Researcher: The target is the VapC45 PIN like domain-containing protein from Actinomycetes, with this sequence: MPPIDPQSLRFFVDETSLGVGRALALLRRDVIHTNHRLIPEVPLGTLDDDWIPKVAARDLVVITRDKRIRTKHAKAMLYAQSGLRVFWLAGKKDLSNWETMCLLTRRWNDIEREIKERGPGPWFMAINEAKLSDMRIRFQGLS

The starting minibinder is: DAEFEAELENLTEDEAYALFRRLGIRIRRAKRRIQRARDRGEVDPDAQAEVNRAKRQLRRQLRRYMGPDDDD

Modelled complex:
């Protein structure tokens, strides 16, 4: 197989979904993940404060299961100020890697459309079995 | 300051999300200005101040509307 051109990379799957990330990278030449050879600056165990700026610098779209971006101030700050474009895997927490791959395969055209339509970050979208939807920061005390 | 605090009052969910996104965009733009100056061997004090201001405003919004920094 020809070598992957690093300039053709489009997606990064973080450590929360490493099995899915590895599977996607076998099937698509534009996906990398934590500990992938083409992003050596993000080995296993790299903290969010460290990997998020590095992934943002490569202009990669993030796929993650990390719910804390909805509820933790520090996470919301970090994602917003880095300008990341994020798809959150919003399925039940017991979805298998297989079920998640089926979901991503079924929704991939929707993912591509949203990337094109939304343009630059920061933004977040939930991926679920029915549709893609905005992943809202959980705000309290609103009318 | 007082203008920002007034902006925080009576936000709908859509308005709160839009503000969150605008603050993120402001931070990114200011950081790009800082990097461009750094590439020229320079500093951009106005961009540094803008990063600091936009971060304070974003932190204020999150503190007001996300509650304590734990899993609620």
């Amino acid at each position: 197989m020809p070598p992957i051109d690093p300039q053709s990379l489009r997606f990064f799957v973080d450590e929360t979904s490493l099995g899915v990330g590895r599977a996607l990278a076998l099937l698509r030449r534009d996906v990398i993940h934590t500990n992938h050879r083409l992003i050596p600056e993000v080995p296993l165990g790299t903290l969010d404060d460290d990997w998020i700026p590095k992934v943002a610098a490569r202009d990669l779209v993030v796929i993650t299961r990390d719910k804390r971006i909805r509820t933790k101030h520090a996470k919301a700050m970090l994602y917003a100020q880095s300008g990341l474009r994020v798809f959150w895997l919003a399925g039940k927490k017991d979805l298998s890697n297989w079920e998640t791959m089926c979901l991503l395969t079924r929704r991939w055209n929707d993912i591509e459309r949203e990337i094109k339509e939304r343009g630059p970050g920061p933004w977040f979208m939930a991926i679920n079995e029915a549709k893609l939807s905005d992943m809202r920061i959980r705000f309290q005390g609103l009318s | 300051d007082a203008e920002f605090e007034a902006e925080l009052e009576n936000l709908t969910e859509d308005e709160a999300y839009a503000l969150f996104r605008r603050l993120g965009i402001r931070i990114r733009r200011a950081k790009r200005r800082i990097q461009r100056a750094r590439d020229r061997g320079e500093v951009d004090p106005d961009a540094q101040a803008e990063v600091n201001r936009a971060k304070r405003q974003l932190r204020r919004q999150l503190r007001r509307y996300m509650g304590p920094d734990d899993d609620d």

Modeller: Every structure and outcome here is computed, with each verdict resting on a predicted interface score and none on a measurement.

Researcher: The first candidate is D70→E, in the binder's tail, where the aspartate only grazes target T71. What happens?

Modeller: It scores about level with the starting design, which remains the reference, our best design so far. The glutamate rests against target T71 and forms a salt bridge with R138. Its extra length probably allows that reach, but an ion pair on a flexible tail may be worth little.

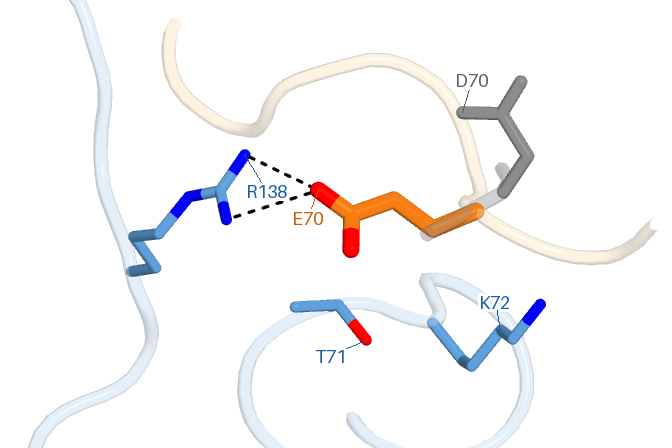
Binder D70→E near target T71, K72 and R138, with the old side chain gray, the new one orange and target residues blue. Dashes in these pictures mark polar contacts in a single prediction; only those that persist from model to model count as bonds in the text.

Researcher: What about Q61→M/Y65→K, in the binder's third helix? Q61 brushes target F139, while Y65 lies against target F139 and L142 and shares a backbone hydrogen bond with Q140.

Modeller: The pair scores above the reference and takes its place. M61 now packs against target F139. K65 keeps the F139 contact and the backbone bond but loses L142. Methionine plausibly suits the aromatic ring better than a polar amide does, though neither replacement can be credited separately.

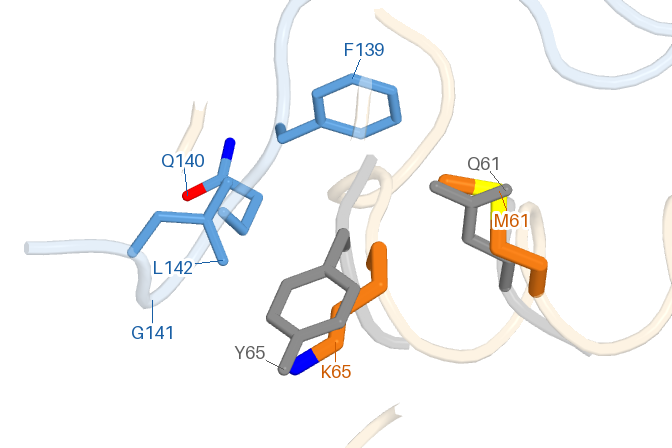
Binder Q61→M/Y65→K beside target F139, Q140 and L142.

Researcher: Next is K65→E/M66→Q. Binder K65 holds target F139 and Q140, and M66 sits among target T71, K72, H73, A76 and I137.

Modeller: This is computed to be strongly unfavorable, and the binder has no reliable placement. Reversing a charge could be responsible, as could putting an amide in a tightly packed spot. This candidate cannot distinguish them.

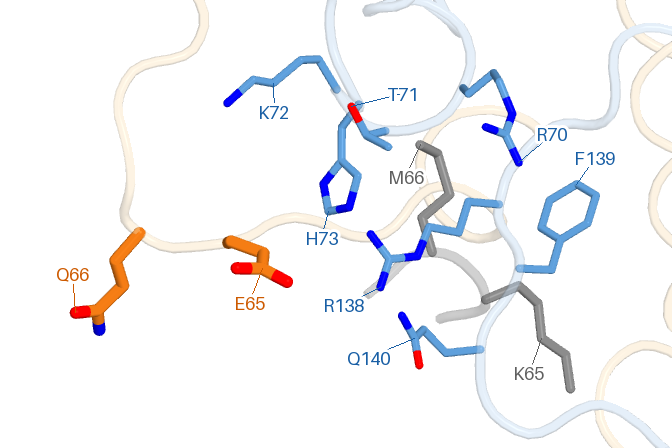
Binder K65→E/M66→Q, overlaid on the reference pose, near target T71, H73, F139 and Q140.

Researcher: In the binder's second helix, G24 makes only glancing contact with target A80 and P122. How does G24→W fare?

Modeller: It scores far below the reference, with a pose too uncertain to read contacts from. Glycine may let the helix approach the target closely, leaving no room for an indole ring.

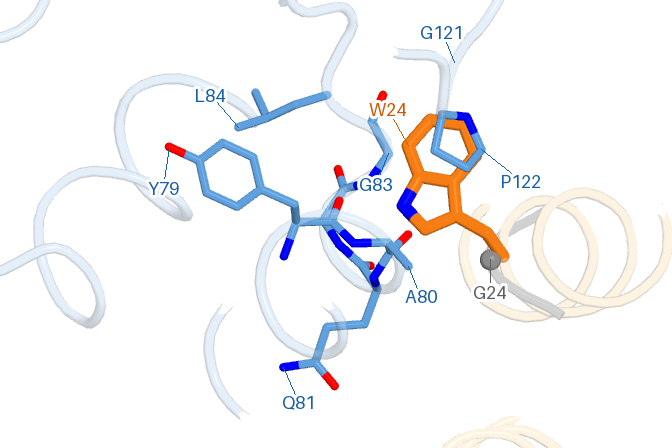
Binder G24→W, overlaid on the reference pose, near target A80, Q81 and P122.

Researcher: And G67→N? This binder glycine follows the third helix, and its backbone hydrogen-bonds to target H73.

Modeller: Binding is predicted to weaken greatly, and no dependable complex emerges. Glycine allows backbone angles that are harder for other residues, so it may shape the turn that presents this bond.

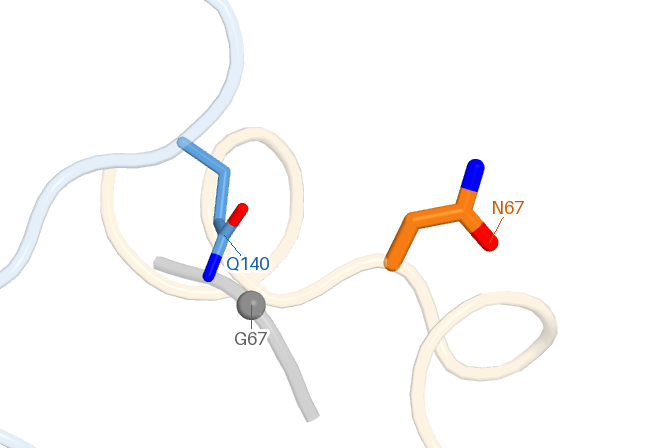
Binder G67→N, overlaid on the reference pose, with target Q140.

Researcher: Binder F20, in the second helix, contacts target A76, A80, F124 and I137. What does F20→M do?

Modeller: It is far superior by the score and becomes the reference. M20 keeps target A80, F124 and I137 but lets go of A76. Elsewhere, binder E13 reaches target F139, binder L58 reaches target A80, and binder K31 hydrogen-bonds to the backbone of target Q81. Binder Y17 and M61 lose target F124 and F139, respectively. A flexible hydrophobic chain probably fits this patch better than a rigid ring, letting both helices settle differently.

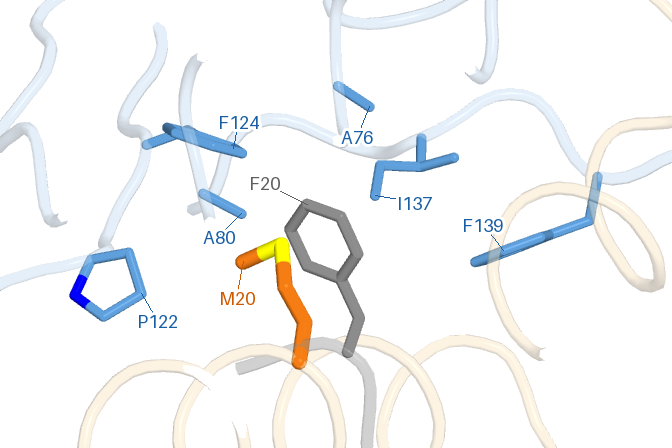
Binder F20→M among target A76, A80, F124 and I137.

Researcher: On the same helix, consider E13→M/Y17→W. E13 touches target R136 and F139, forming a salt bridge with the arginine, and Y17 leans on target I137.

Modeller: That candidate falls far below the reference in score and cannot be positioned with confidence. The loss of the acidic partner for target R136 and the greater bulk of tryptophan are both possible causes.

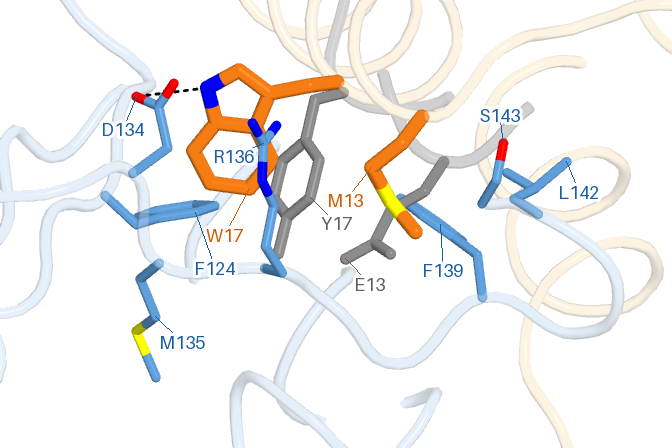
Binder E13→M/Y17→W near target F124, R136 and F139.

Researcher: How about M66→F, at the end of the binder's third helix? The methionine now contacts target T71, K72, H73, A76, I137 and F139, and its backbone bonds to Q140.

Modeller: The replacement is computed to be highly unfavorable. Phenylalanine adds target R70 and R138 but gives up F139 and the Q140 bond. The ring seems unable to follow methionine's path between the target's helix and loop, so hydrophobic character alone appears insufficient.

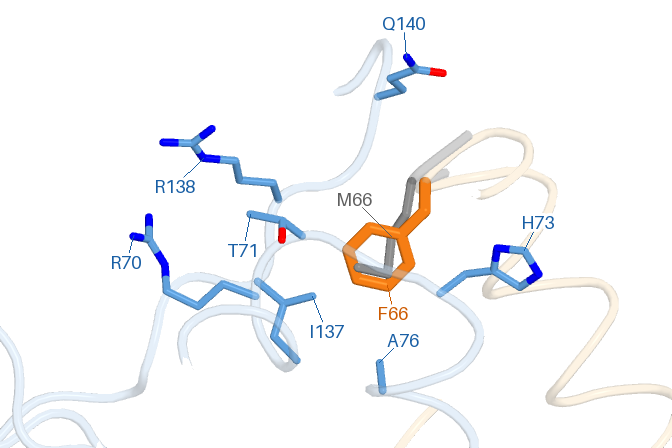
Binder M66→F among target R70, H73, I137, R138 and Q140.

Researcher: Binder M20 lies against target A80, F124 and I137. What comes of M20→R?

Modeller: It is far inferior by the score, without a trustworthy pose. Arginine is flexible too, but those neighbors are nonpolar, and burying a charge among them is likely to be costly.

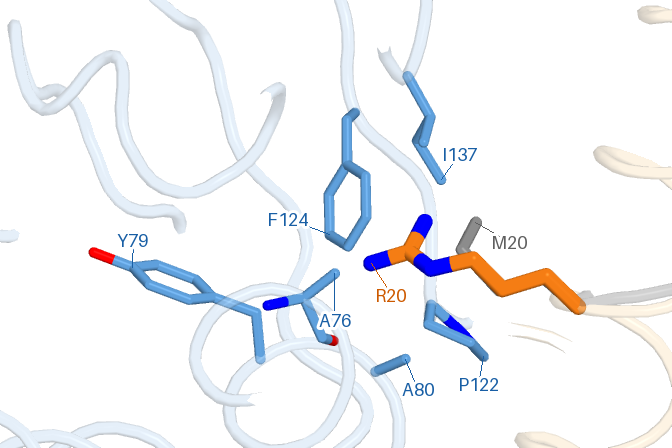
Binder M20→R, overlaid on the reference pose, near target A80, F124 and I137.

Researcher: What about M66→Q by itself, with the binder's methionine lodged between target H73, A76, I137 and F139?

Modeller: A large weakening of binding is predicted, and the binder's position is unresolved. Glutamine has similar length, so its polarity is the likely problem. This replacement could account for the earlier K65→E/M66→Q result, though the effect of K65→E alone stays unknown.

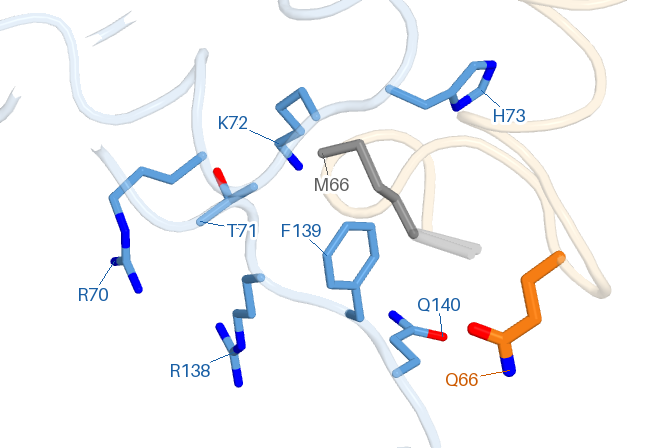
Binder M66→Q, overlaid on the reference pose, near target T71, K72, H73 and F139.

Researcher: And Y17→W alone, where the binder's tyrosine meets target I137?

Modeller: It scores far below the reference. Tryptophan keeps target I137 and adds F124 and R136. Binder R28 and D70 gain salt bridges to target D59 and R138, and binder M61 regains target F139. Meanwhile binder E13, R21 and R63 lose their packing against target R136, W123 and H73, respectively. The larger ring may shift the binder, but these exchanges do not clearly explain so large a drop.

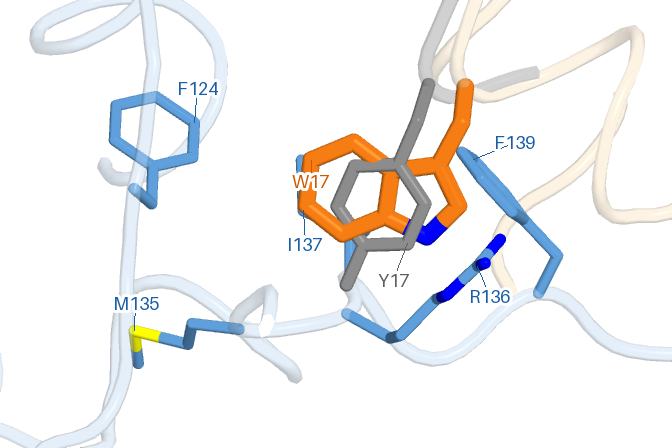
Binder Y17→W beside target F124, R136 and I137.

Researcher: Farther along the second helix, binder I27 rests on target Q81. How does I27→Q compare?

Modeller: By the score, it is much inferior. The new glutamine hardly reaches target Q81, binder K31 loses its bond to that residue's backbone, and binder E13 stops packing against target R136. Isoleucine may provide a firm nonpolar support that a mobile amide cannot.

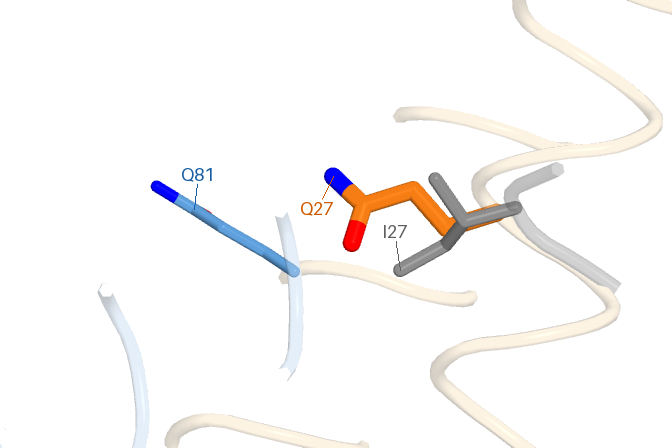
Binder I27→Q next to target Q81.

Researcher: In the third helix, binder L62 touches target A76 and M77. What is the result of L62→F?

Modeller: The score is essentially unchanged, so the reference keeps leucine. Phenylalanine retains both contacts and adds target H73 and A80, while binder Y17 and M20 pick up target W123 and P122. There appears to be room for a ring, although the added contact brings no clear benefit.

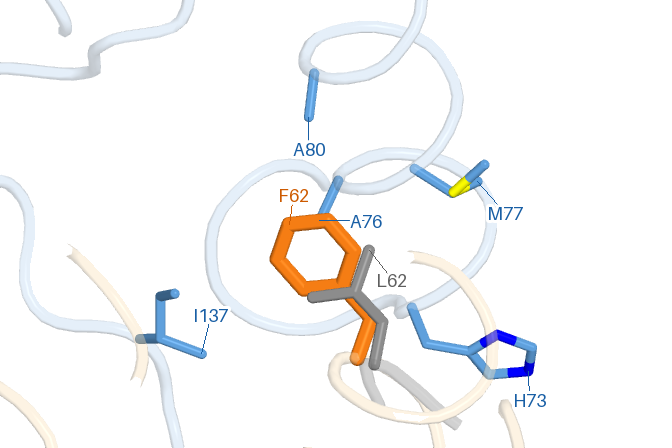
Binder L62→F among target H73, A76, M77 and A80.

Researcher: A helical turn away, binder L58 contacts target M77, A80 and Q81. What about L58→F?

Modeller: This one is computed to be very unfavorable, leaving no credible arrangement of the complex. Leucine probably fits closely against the target helix already, so a ring could push the surfaces apart.

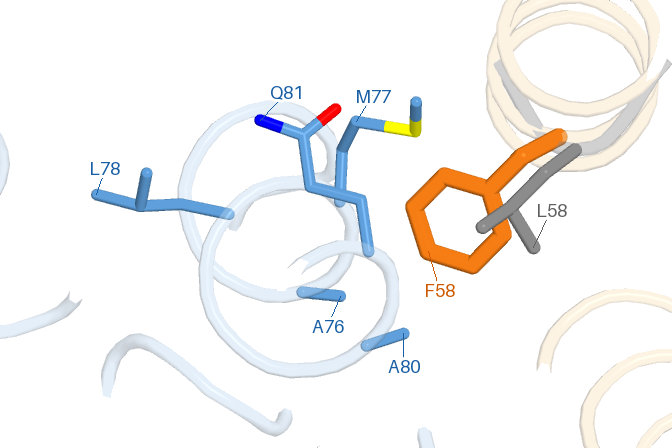
Binder L58→F, overlaid on the reference pose, near target M77, A80 and Q81.

Researcher: Next is E13→F. The binder's glutamate lies against target R136 and F139 and pairs with the arginine's charge.

Modeller: It is predicted to strengthen binding and becomes the reference. The salt bridge goes, but F13 packs against target R136, I137 and F139. Binder M61 also regains target F139, and binder D70 forms a salt bridge with target K72. An aromatic face can cover both arginine and nonpolar neighbors, which may outweigh an exposed ion pair.

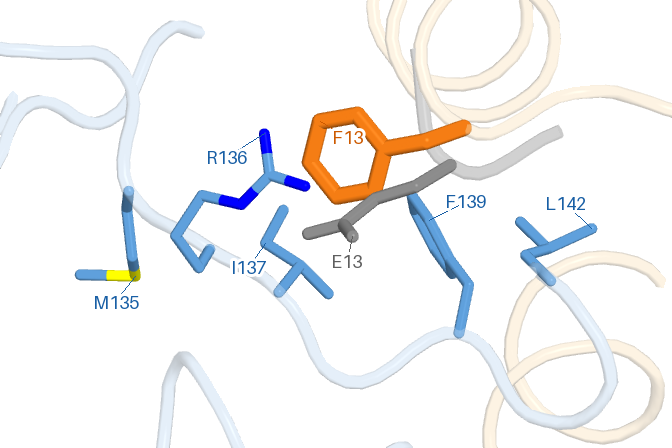
Binder E13→F beside target R136, I137 and F139.

Researcher: How does G24→V/D69→Q do? Binder G24 skims target A80 and P122. In the tail, binder D69 touches target K72 and H73, hydrogen-bonding to H73 and to the backbone of H73 and A74.

Modeller: The pair scores far below the reference, and its placement is uncertain. Valine may crowd position 24, as suspected for tryptophan, or glutamine may disrupt the aspartate's hydrogen bonds. Their shares cannot be separated.

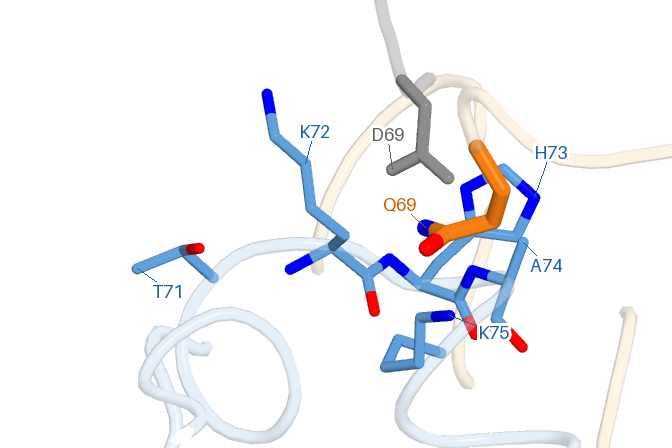
Binder D69→Q, overlaid on the reference pose, near target K72, H73 and A74.

Researcher: Consider K55→I/R63→N, in the binder's third helix. K55 lies along target M77, and R63 against target H73.

Modeller: Together they are inferior by the score. I55 only grazes target M77 and Q81, while N63 keeps contact with target H73 and hydrogen-bonds to it. Binder D70 loses its bridge to target K72. Shorter side chains may cover this surface less well, but neither replacement is isolated.

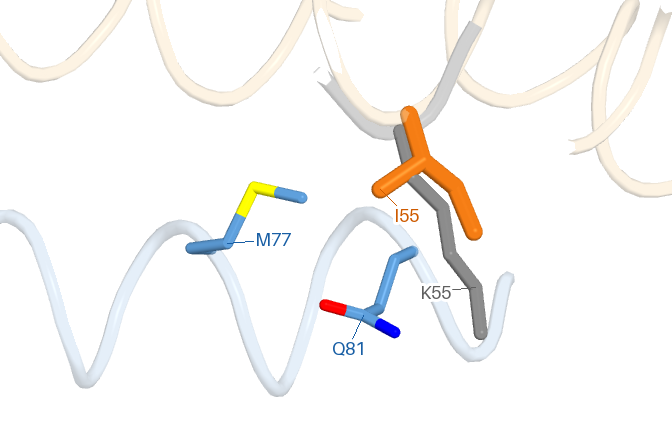
Binder K55→I near target M77 and Q81.

Researcher: What of D69→L, given the binder aspartate's contacts and hydrogen bonds around target K72, H73 and A74?

Modeller: It is predicted to weaken binding sharply. Leucine touches target R138 instead, the hydrogen bonds disappear, and binder D70 again loses target K72. Aspartate probably caps the start of the target helix by accepting bonds from exposed backbone NH groups, which a hydrocarbon side chain cannot do.

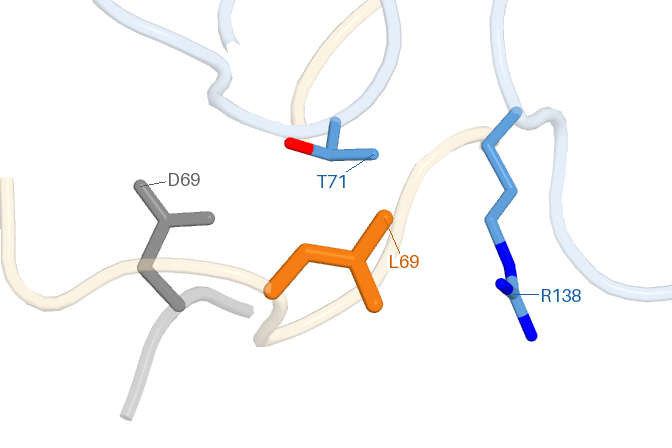
Binder D69→L near target T71 and R138, with the earlier binder overlaid on the new pose.

Researcher: Binder K65 contacts target F139 and shares a backbone bond with Q140. How does K65→V turn out?

Modeller: It scores below the reference. Valine keeps both interactions, but binder M61 loses target F139. A short, beta-branched residue is less suited to a helix and may disturb the packing nearby.

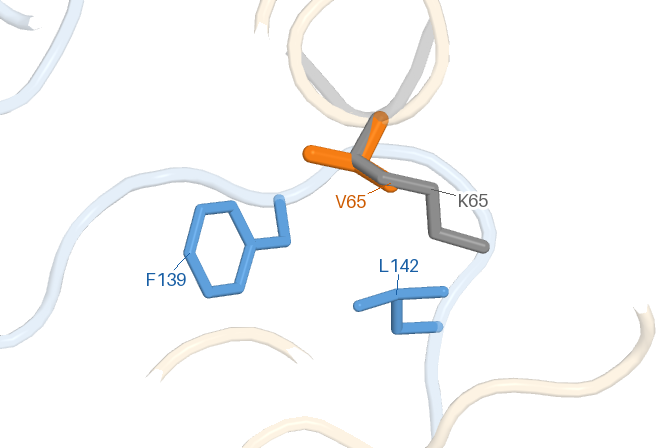
Binder K65→V beside target F139 and L142.

Researcher: Which design is best overall?

Modeller: The one carrying E13→F/F20→M/Q61→M/Y65→K. It scores far above the start and has a confidently predicted interface. Its sequence is: DAEFEAELENLTFDEAYALMRRLGIRIRRAKRRIQRARDRGEVDPDAQAEVNRAKRQLRRMLRRKMGPDDDD

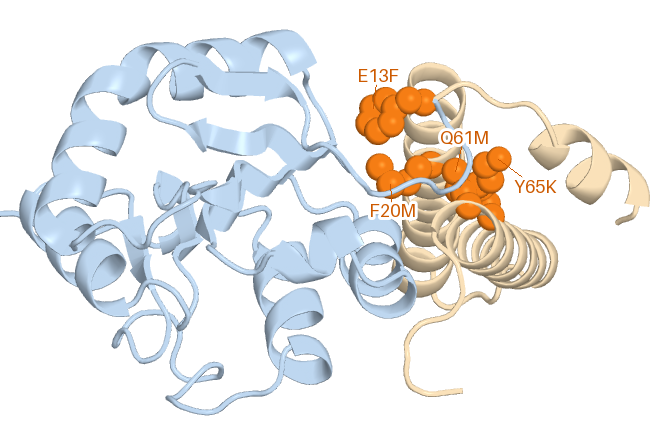
The final complex, with the target pale blue, the binder pale orange and side chains that differ from the start as orange spheres.

Researcher: So what does this target want from a binder?

Modeller: The predictions favor nonpolar side chains of carefully matched shape. At binder position 20, facing target A80, F124 and I137, methionine is preferred to phenylalanine and arginine. At binder 66, between target H73, A76 and the loop bearing I137 and F139, it is preferred to phenylalanine and glutamine. That target loop also favors phenylalanine at binder 13, tyrosine over tryptophan at 17, and the combination of M61 and K65. Along target A76 to Q81, the favored binder residues are I27 and L58, with either leucine or phenylalanine at 62.

The predictions also favor keeping the polar anchors: binder G67 and D69 bonding to the start of the target helix at H73, and the backbone of binder 65 bonding to target Q140. In the binder, they argue against a bulky residue at 24, glutamine at 27, phenylalanine at 58, valine at 65, asparagine at 67, leucine at 69, and shortening K55 and R63 together. Extra contacts alone are a poor guide, since the models appear to reward a larger side chain only where it fits without unsettling the rest of the interface.